Engineer: The surface this nanobody covers is a patch of helices and loops, with hydrophobic side chains among charged ones, on a DUF1289 domain-containing protein from an Armatimonadota bacterium.

The target sequence is: MRRFNSEGIDRRDLVMVLQTPALVRKATVANRCLICCSYGVNAAGLCEGCSANLTEQEYRAALPWIEGTRT

The starting binder is: EVQLVESGGGLVQPGGSLRLSCAASGFLSPFSRMSWVRQAPGKGLEWVSYIIWLGSTTNYADSVKGRFTISRDNSKNTLYLQMNSLRAEDTASYYCARRAYGSPEFDVWGQGTLVTVSS

Here is the predicted structure of the unmutated complex.
Amino acid sequence: MRRFNSEGIDRRDLVMVLQTPALVRKATVANRCLICCSYGVNAAGLCEGCSANLTEQEYRAALPWIEGTRT
Amino acid sequence: EVQLVESGGGLVQPGGSLRLSCAASGFLSPFSRMSWVRQAPGKGLEWVSYIIWLGSTTNYADSVKGRFTISRDNSKNTLYLQMNSLRAEDTASYYCARRAYGSPEFDVWGQGTLVTVSS
Repeated sequence: MRRFNSEGIDRRDLVMVLQTPALVRKATVANRCLICCSYGVNAAGLCEGCSANLTEQEYRAALPWIEGTRT
Repeated sequence: EVQLVESGGGLVQPGGSLRLSCAASGFLSPFSRMSWVRQAPGKGLEWVSYIIWLGSTTNYADSVKGRFTISRDNSKNTLYLQMNSLRAEDTASYYCARRAYGSPEFDVWGQGTLVTVSS
């Protein structure tokens, strides 16, 4: 299967989104995943499934939210 | 949950212009594909255009390229379709719809807004 998403989404944009507090807070307030819109998110606005598939760079961007050093 | 409400439809002469709006209530993921889909009287659904909500990617059906422009205003949580050089064959009910990242199907639809281009 092709590695590229047919929807035209670049996963590198997720790092930028995780570094944009307004977007993360909107997701956590709604309790909806930043990526797939599934109900139930952690403090970074990601569901369990999407959290399990983060790259190292994405994980590092999410970590301040999860550890509570950013709110 | 998420609701989508279209507006801006109406009667317009061939060659005219019309701007459709789709107001979203609720959460739209930055990676959601927001689409316009139309249905001419007695016909099936025809995809028209999409935008990835983050704003990074747009695409159009060949039948509307160069005439229609999709856009969004994040601050108003609203999707737009600017339709120029309208033709009789553009007559249809226009729906906005959401497809979440990784989903094969639209899971949220608006009620539609009717566009009639009288020849």

Analyst: Everything said here about structures and binding comes from computed predictions, not measurements. Each candidate is compared with the template, meaning the best design so far. Numbering runs sequentially along each chain and follows no antibody scheme.

Engineer: Which way does binding move with Y50R in CDR2 and S103W in CDR3?

Analyst: Downward; predicted binding deteriorates. Binder Tyr50 only grazes target Glu7, and binder Ser103 has no steady partner. The candidate cannot be placed reliably on the target, so its new contacts are unknown, and neither edit can be singled out.

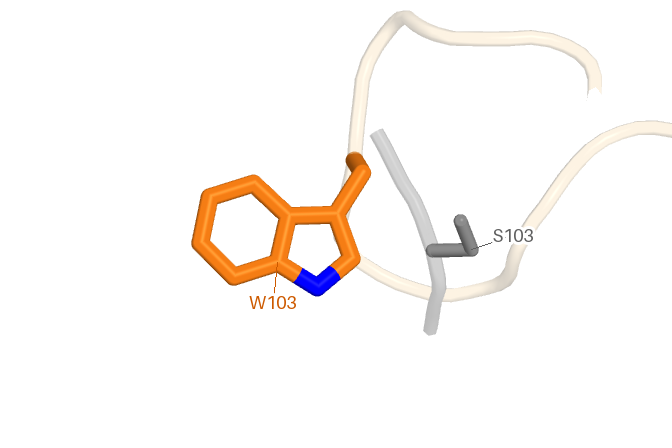
S103W is overlaid on the template's pose, old side chain gray and new orange, with no target residue (blue in other close-ups) near enough to draw. Dashes in these pictures mark polar contacts in a single prediction; the text counts only contacts that most of the models share.

Engineer: Briefly, how does Y50I alone change binding?

Analyst: It erodes predicted binding and leaves no dependable pose. Isoleucine replaces an aromatic ring and hydroxyl with a branched hydrocarbon, but the faint original contact with target Glu7 hardly explains the loss.

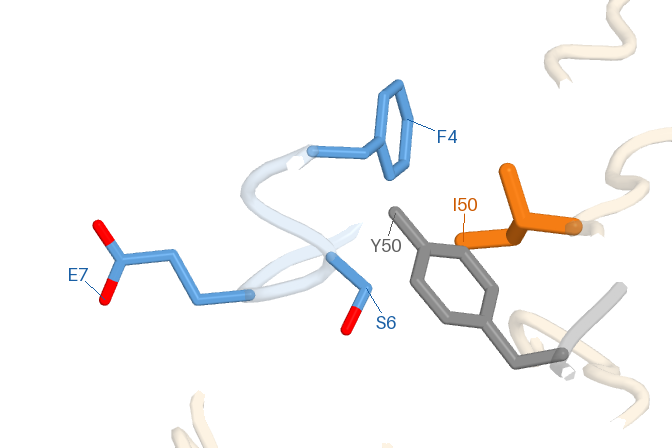
Y50I is shown with target Phe4, Ser6 and Glu7.

Engineer: I'm considering ordering I52R in CDR2 with A100G in CDR3. Better or worse?

Analyst: Worse; binding is expected to drop. Binder Ile52 rests against target Ile9, and binder Ala100 against target Cys37. Arginine brings charge to a hydrophobic contact, while glycine removes a methyl group. Either could explain why the candidate finds no clear placement.

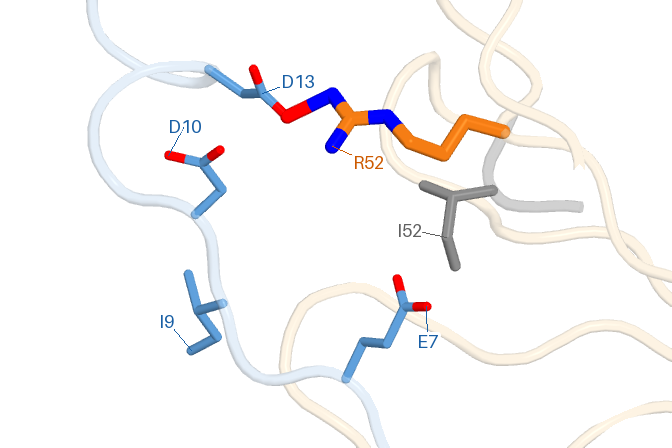
I52R is shown with target Glu7, Ile9, Asp10 and Asp13.

Engineer: Were the binder to carry S29R and P30N in CDR1, how would it fare?

Analyst: Likely worse than the template, by prediction. Binder Ser29 hydrogen-bonds to the backbone of target Leu34 and Ile35, while binder Pro30 nestles against target Val17 and Leu34. The new pose is uncertain. Arginine may crowd the backbone, and asparagine gives up proline's rigid, nonpolar ring.

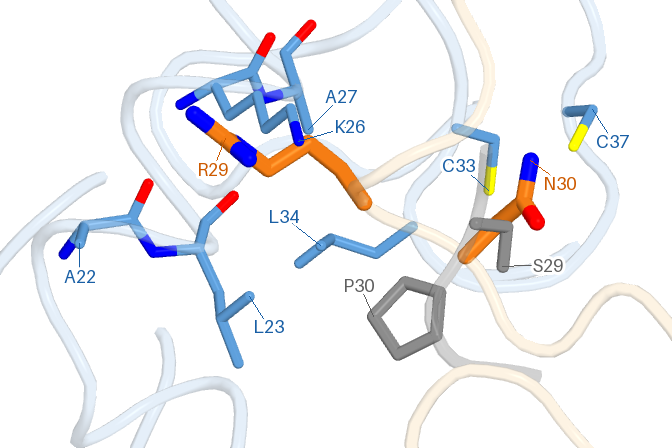
S29R and P30N are overlaid on the template's pose near target Leu23, Lys26, Leu34 and Cys37.

Engineer: If F27E in CDR1 were the only difference, would binding stay the same?

Analyst: No, it is predicted to decrease. Binder Phe27 lies against target Lys26, Ala27, Ala30, Arg32 and Cys37. Glutamate might seem suited to the positive residues, yet no reliable pose emerges. The ring probably uses their hydrocarbon stems and the alanines as a nonpolar bed.

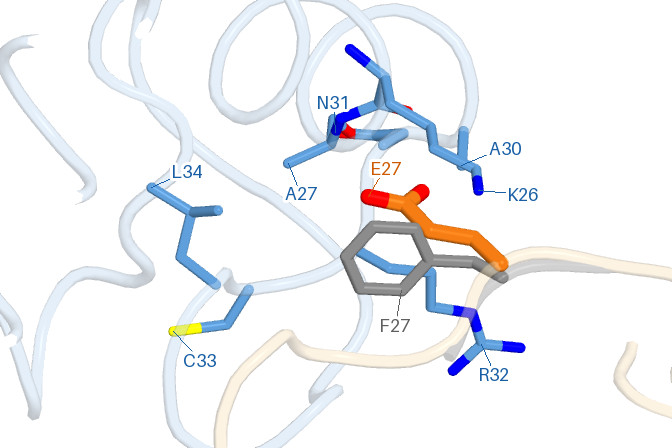
F27E is overlaid on the template's pose near target Lys26, Ala27, Ala30 and Arg32.

Engineer: What direction does binding take with F27W plus Y101W in CDR3?

Analyst: Downward in the prediction. Binder Phe27 has the bed just described, and binder Tyr101 leans on target Ile9 and Ile35. Both positions stay aromatic, but the placement becomes doubtful, perhaps because tryptophan is too bulky at one or both.

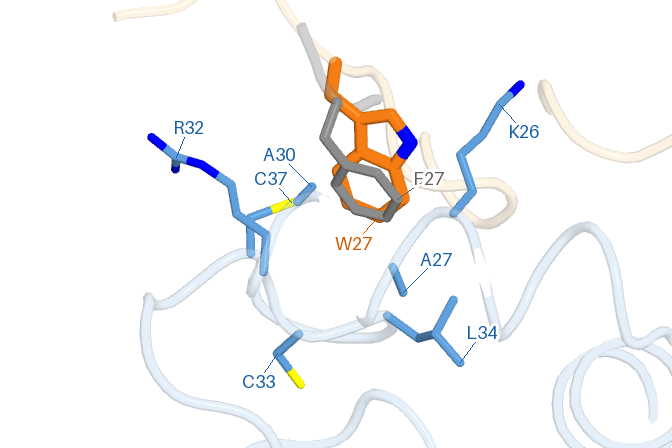
F27W is shown with target Lys26, Ala27, Ala30, Arg32 and Cys37.

Engineer: What does P30L do?

Analyst: It weakens modelled binding. Leucine is hydrophobic enough for target Val17 and Leu34, yet the candidate has no settled pose. That suggests proline's compact shape or its restraint on the loop matters.

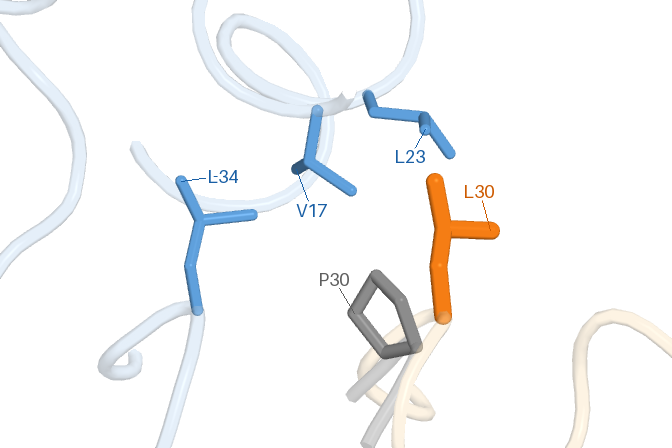
P30L is overlaid on the template's pose near target Val17, Leu23 and Leu34.

Engineer: Would F27N be a better or worse order than the template?

Analyst: Worse; computed binding drops. Asparagine avoids glutamate's charge but likewise yields no trustworthy pose. Losing the ring against target Ala27 and Ala30 is a plausible common cause.

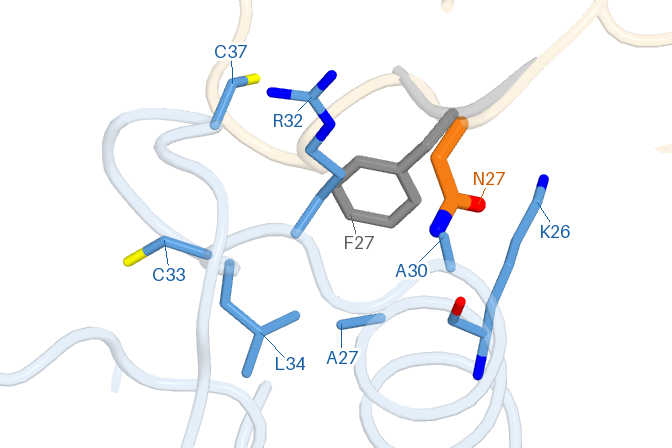
F27N is overlaid on the template's pose near target Lys26, Ala27, Ala30 and Arg32.

Engineer: How would a binder carrying Y50H and Y101F fare?

Analyst: It is predicted to fare worse. Histidine shrinks the ring beside target Glu7, and phenylalanine removes the hydroxyl from the ring on target Ile9 and Ile35. The new contacts are unresolved, and this pair alone cannot show which edit is responsible.

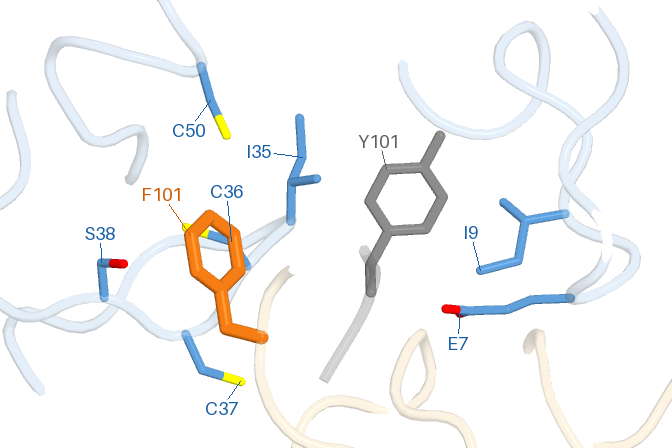
Y101F is overlaid on the template's pose near target Glu7, Ile9, Ile35 and Cys37.

Engineer: With I52K as the sole edit, would binding hold steady?

Analyst: No, it is expected to decrease. Lysine puts a charge where isoleucine meets target Ile9, and no firm pose results. As with the candidate containing arginine here, a hydrophobic contact is probably spoiled.

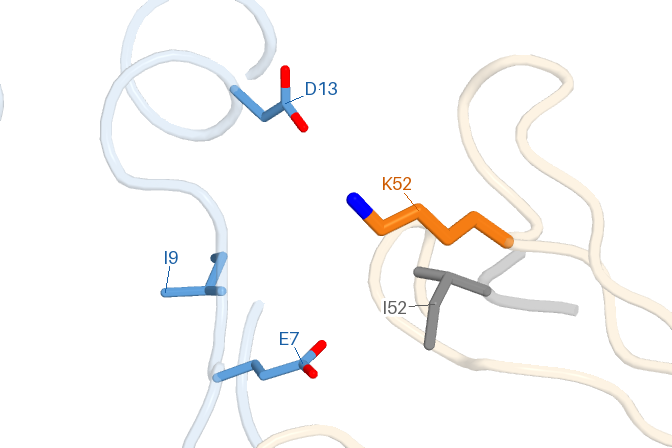
I52K is shown with target Glu7, Ile9 and Asp13.

Engineer: Does F27S send binding up or down?

Analyst: Down; predicted binding deteriorates. Small, polar serine seems unable to cover the target surface between Lys26 and Cys37 as phenylalanine does, and the binder's position becomes uncertain.

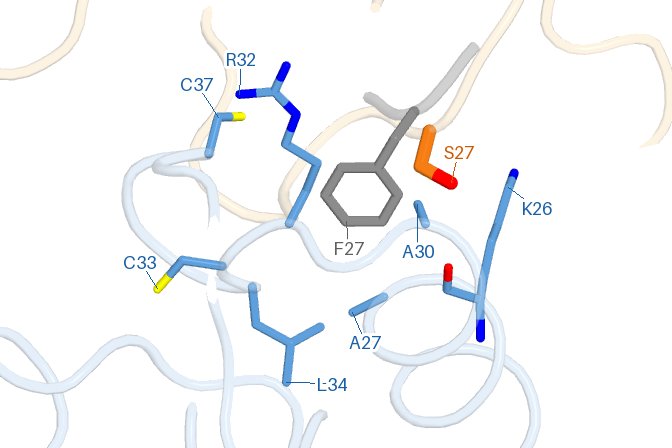
F27S is overlaid on the template's pose near target Lys26, Ala30, Arg32 and Cys37.

Engineer: How do R33N in CDR1 and T57Y in CDR2 change binding?

Analyst: Together they erode it in the model. Binder Arg33 brushes target Ser6 and Glu7, and binder Thr57 hydrogen-bonds to the backbone of target Gly8. No convincing pose remains. Removing positive charge near the glutamate could hurt, as could forcing tyrosine into a short-range contact.

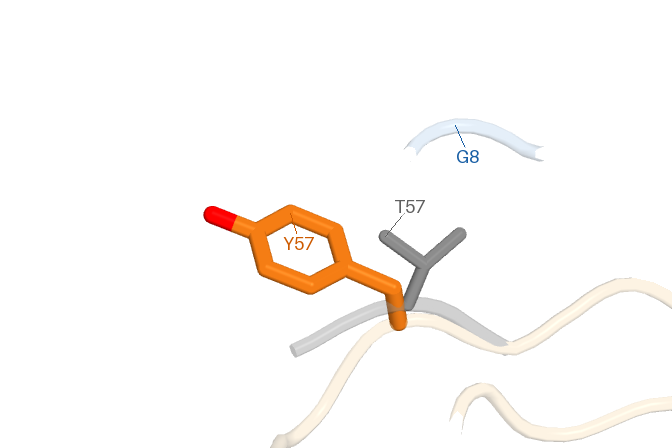
T57Y is overlaid on the template's pose near target Gly8.

Engineer: Suppose I order S29K. Does it bind better or worse?

Analyst: Worse, according to the prediction. Serine's short hydroxyl reaches the backbone of target Leu34 and Ile35, whereas lysine is probably too long and leaves the pose undetermined. The starting design is still the template.

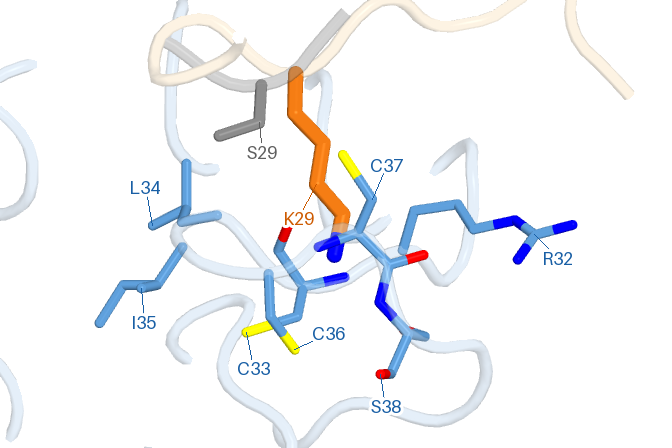
S29K is overlaid on the template's pose near target Leu34, Ile35 and Cys37.

Engineer: Were it to carry S56T in CDR2 and F106P in CDR3, how would it compare?

Analyst: Likely better, by prediction, so both edits enter the template. Binder residue 56 only skims target Asp13 before and after, and binder residue 106 has no steady contact either way. Those contacts don't explain the gain, though threonine's branching or proline's rigidity might steady a loop.

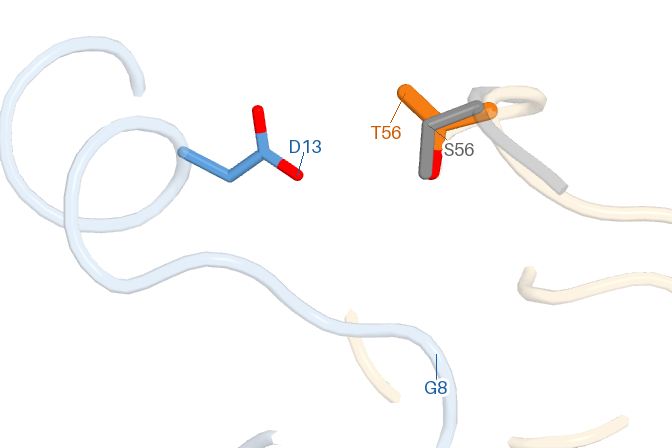
S56T is shown with target Gly8 and Asp13.

Engineer: If P30Y and, in CDR3, R99Y were the only differences from this template, would binding be unchanged?

Analyst: No, it is predicted to fall sharply. In the template, binder Arg99 forms a salt bridge with target Glu7, and binder Pro30 sits on target Val17 and Leu34. The tyrosines remove both the charge and the compact ring, and either loss could account for the lack of a credible pose.

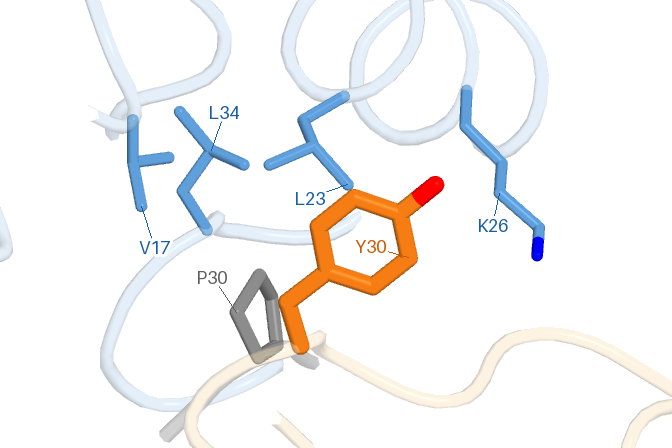
P30Y is overlaid on the template's pose near target Val17, Leu23, Lys26 and Leu34.

Engineer: Which way does binding go with I52W and Y101F?

Analyst: Steeply downward in the prediction. In this template, binder Ile52 lightly touches target Glu7 and Ile9. Binder Tyr101 hydrogen-bonds to the backbone of target Arg3 and presses against target Phe4, Glu7, Ile9 and Ile35. The candidate adds bulk at one site, loses a hydroxyl at the other, and cannot be positioned reliably.

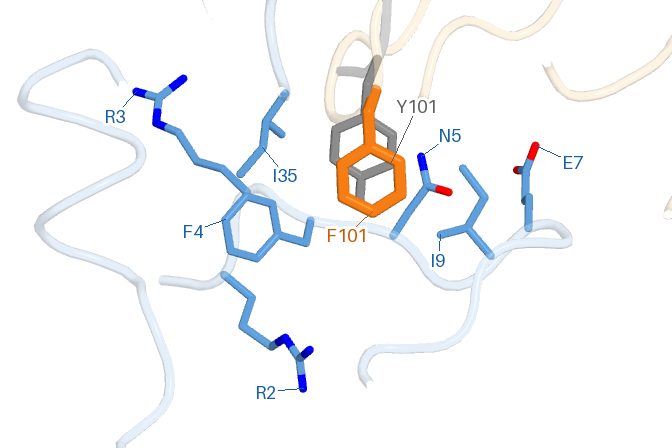
Y101F is shown with target Arg3, Phe4, Asn5, Glu7, Ile9 and Ile35.

Engineer: What does Y101F do by itself?

Analyst: It boosts predicted binding and joins the template. The hydrogen bond to target Arg3 goes, but the ring keeps its other partners, and binder Phe31 gains contact with target Phe4. Packing seems to matter more here than the hydroxyl. This points to I52W as the previous candidate's problem. It casts weaker suspicion on Y50H, which was paired with Y101F on a different template.

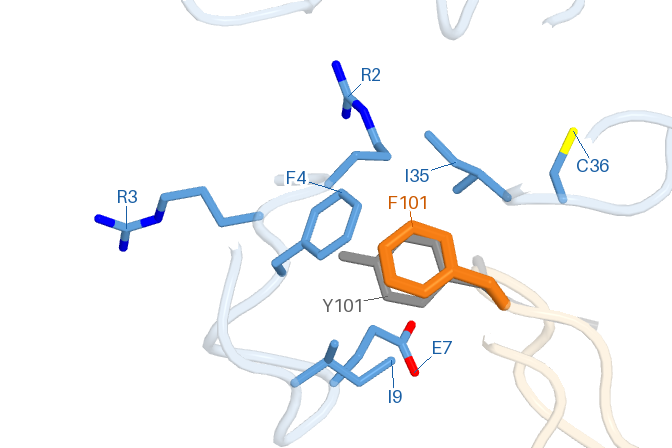
Y101F is shown with target Arg3, Phe4, Glu7, Ile9, Ile35 and Cys36.

Engineer: I'm weighing an order for S29N with S32D, both in CDR1. Better or worse?

Analyst: Far worse; expected binding drops heavily. Binder Ser29 bonds to the backbone of target Leu34 and Ile35 and fits against that leucine, while binder Ser32 just reaches target Cys37. The new pose is unclear. Even asparagine may be too large, or aspartate's charge may be unwelcome.

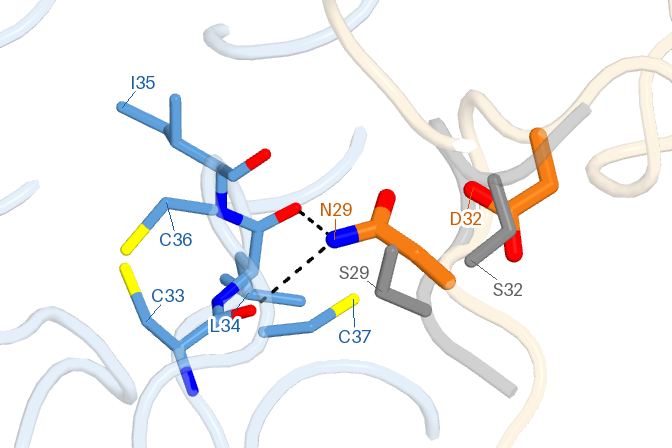
S29N and S32D are shown with target Leu34, Ile35 and Cys37.

Engineer: How would the binder fare with R99K and A100M in CDR3?

Analyst: Likely better than the template, as modelled, and both edits are kept. Lysine preserves the salt bridge to target Glu7, and methionine takes over alanine's contact with target Cys37, although binder Phe31 loses its contact with target Phe4. Methionine may bury more surface, but neither edit is isolated.

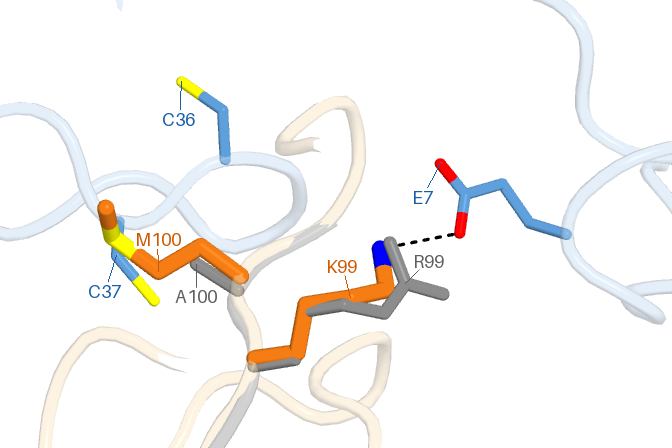
R99K and A100M are shown with target Glu7, Cys36 and Cys37.

Engineer: Which design comes out best overall?

Analyst: The one carrying S56T, R99K, A100M, Y101F and F106P. It is predicted to bind far better than the start, with moderate confidence in its interface.

Its sequence is: EVQLVESGGGLVQPGGSLRLSCAASGFLSPFSRMSWVRQAPGKGLEWVSYIIWLGTTTNYADSVKGRFTISRDNSKNTLYLQMNSLRAEDTASYYCARKMFGSPEPDVWGQGTLVTVSS

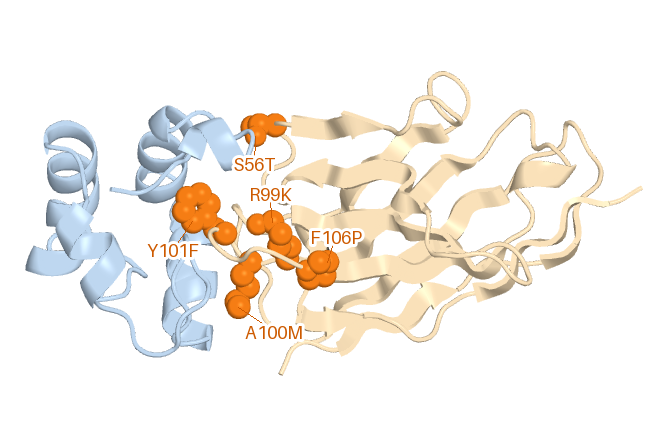
The whole final complex has the target pale blue, the binder pale orange and the side chains that differ from the start as orange spheres.

Engineer: So what does this target want from a binder?

Analyst: The predictions favor closely fitted hydrophobic side chains. In CDR1, that means Phe27 against the target's Lys26 to Ala30 stretch and Pro30 on target Val17 and Leu34, with little Ser29 bonding to the target backbone. Elsewhere they favor binder Ile52 on target Ile9, and binder Phe101 among target Phe4, Ile9 and Ile35. Binder Phe31 and Leu54 add packing around target Asp13 and Val17, though no candidate tests them.

Polar contacts complete the modelled interface. Target Glu7 pairs with binder Lys99, favored together with Met100, and hydrogen-bonds with binder Arg33 and Gly102. Binder Thr56, Thr57 and framework Asn74 bond to target Asp13, Gly8 and Lys26, respectively.

On the binder, the predictions also favor keeping Tyr50 and the Thr56 and Pro106 pair. They argue against polar replacements at 27, longer side chains at 29, giving up proline at 30, and positive charge or a bulky ring at 52.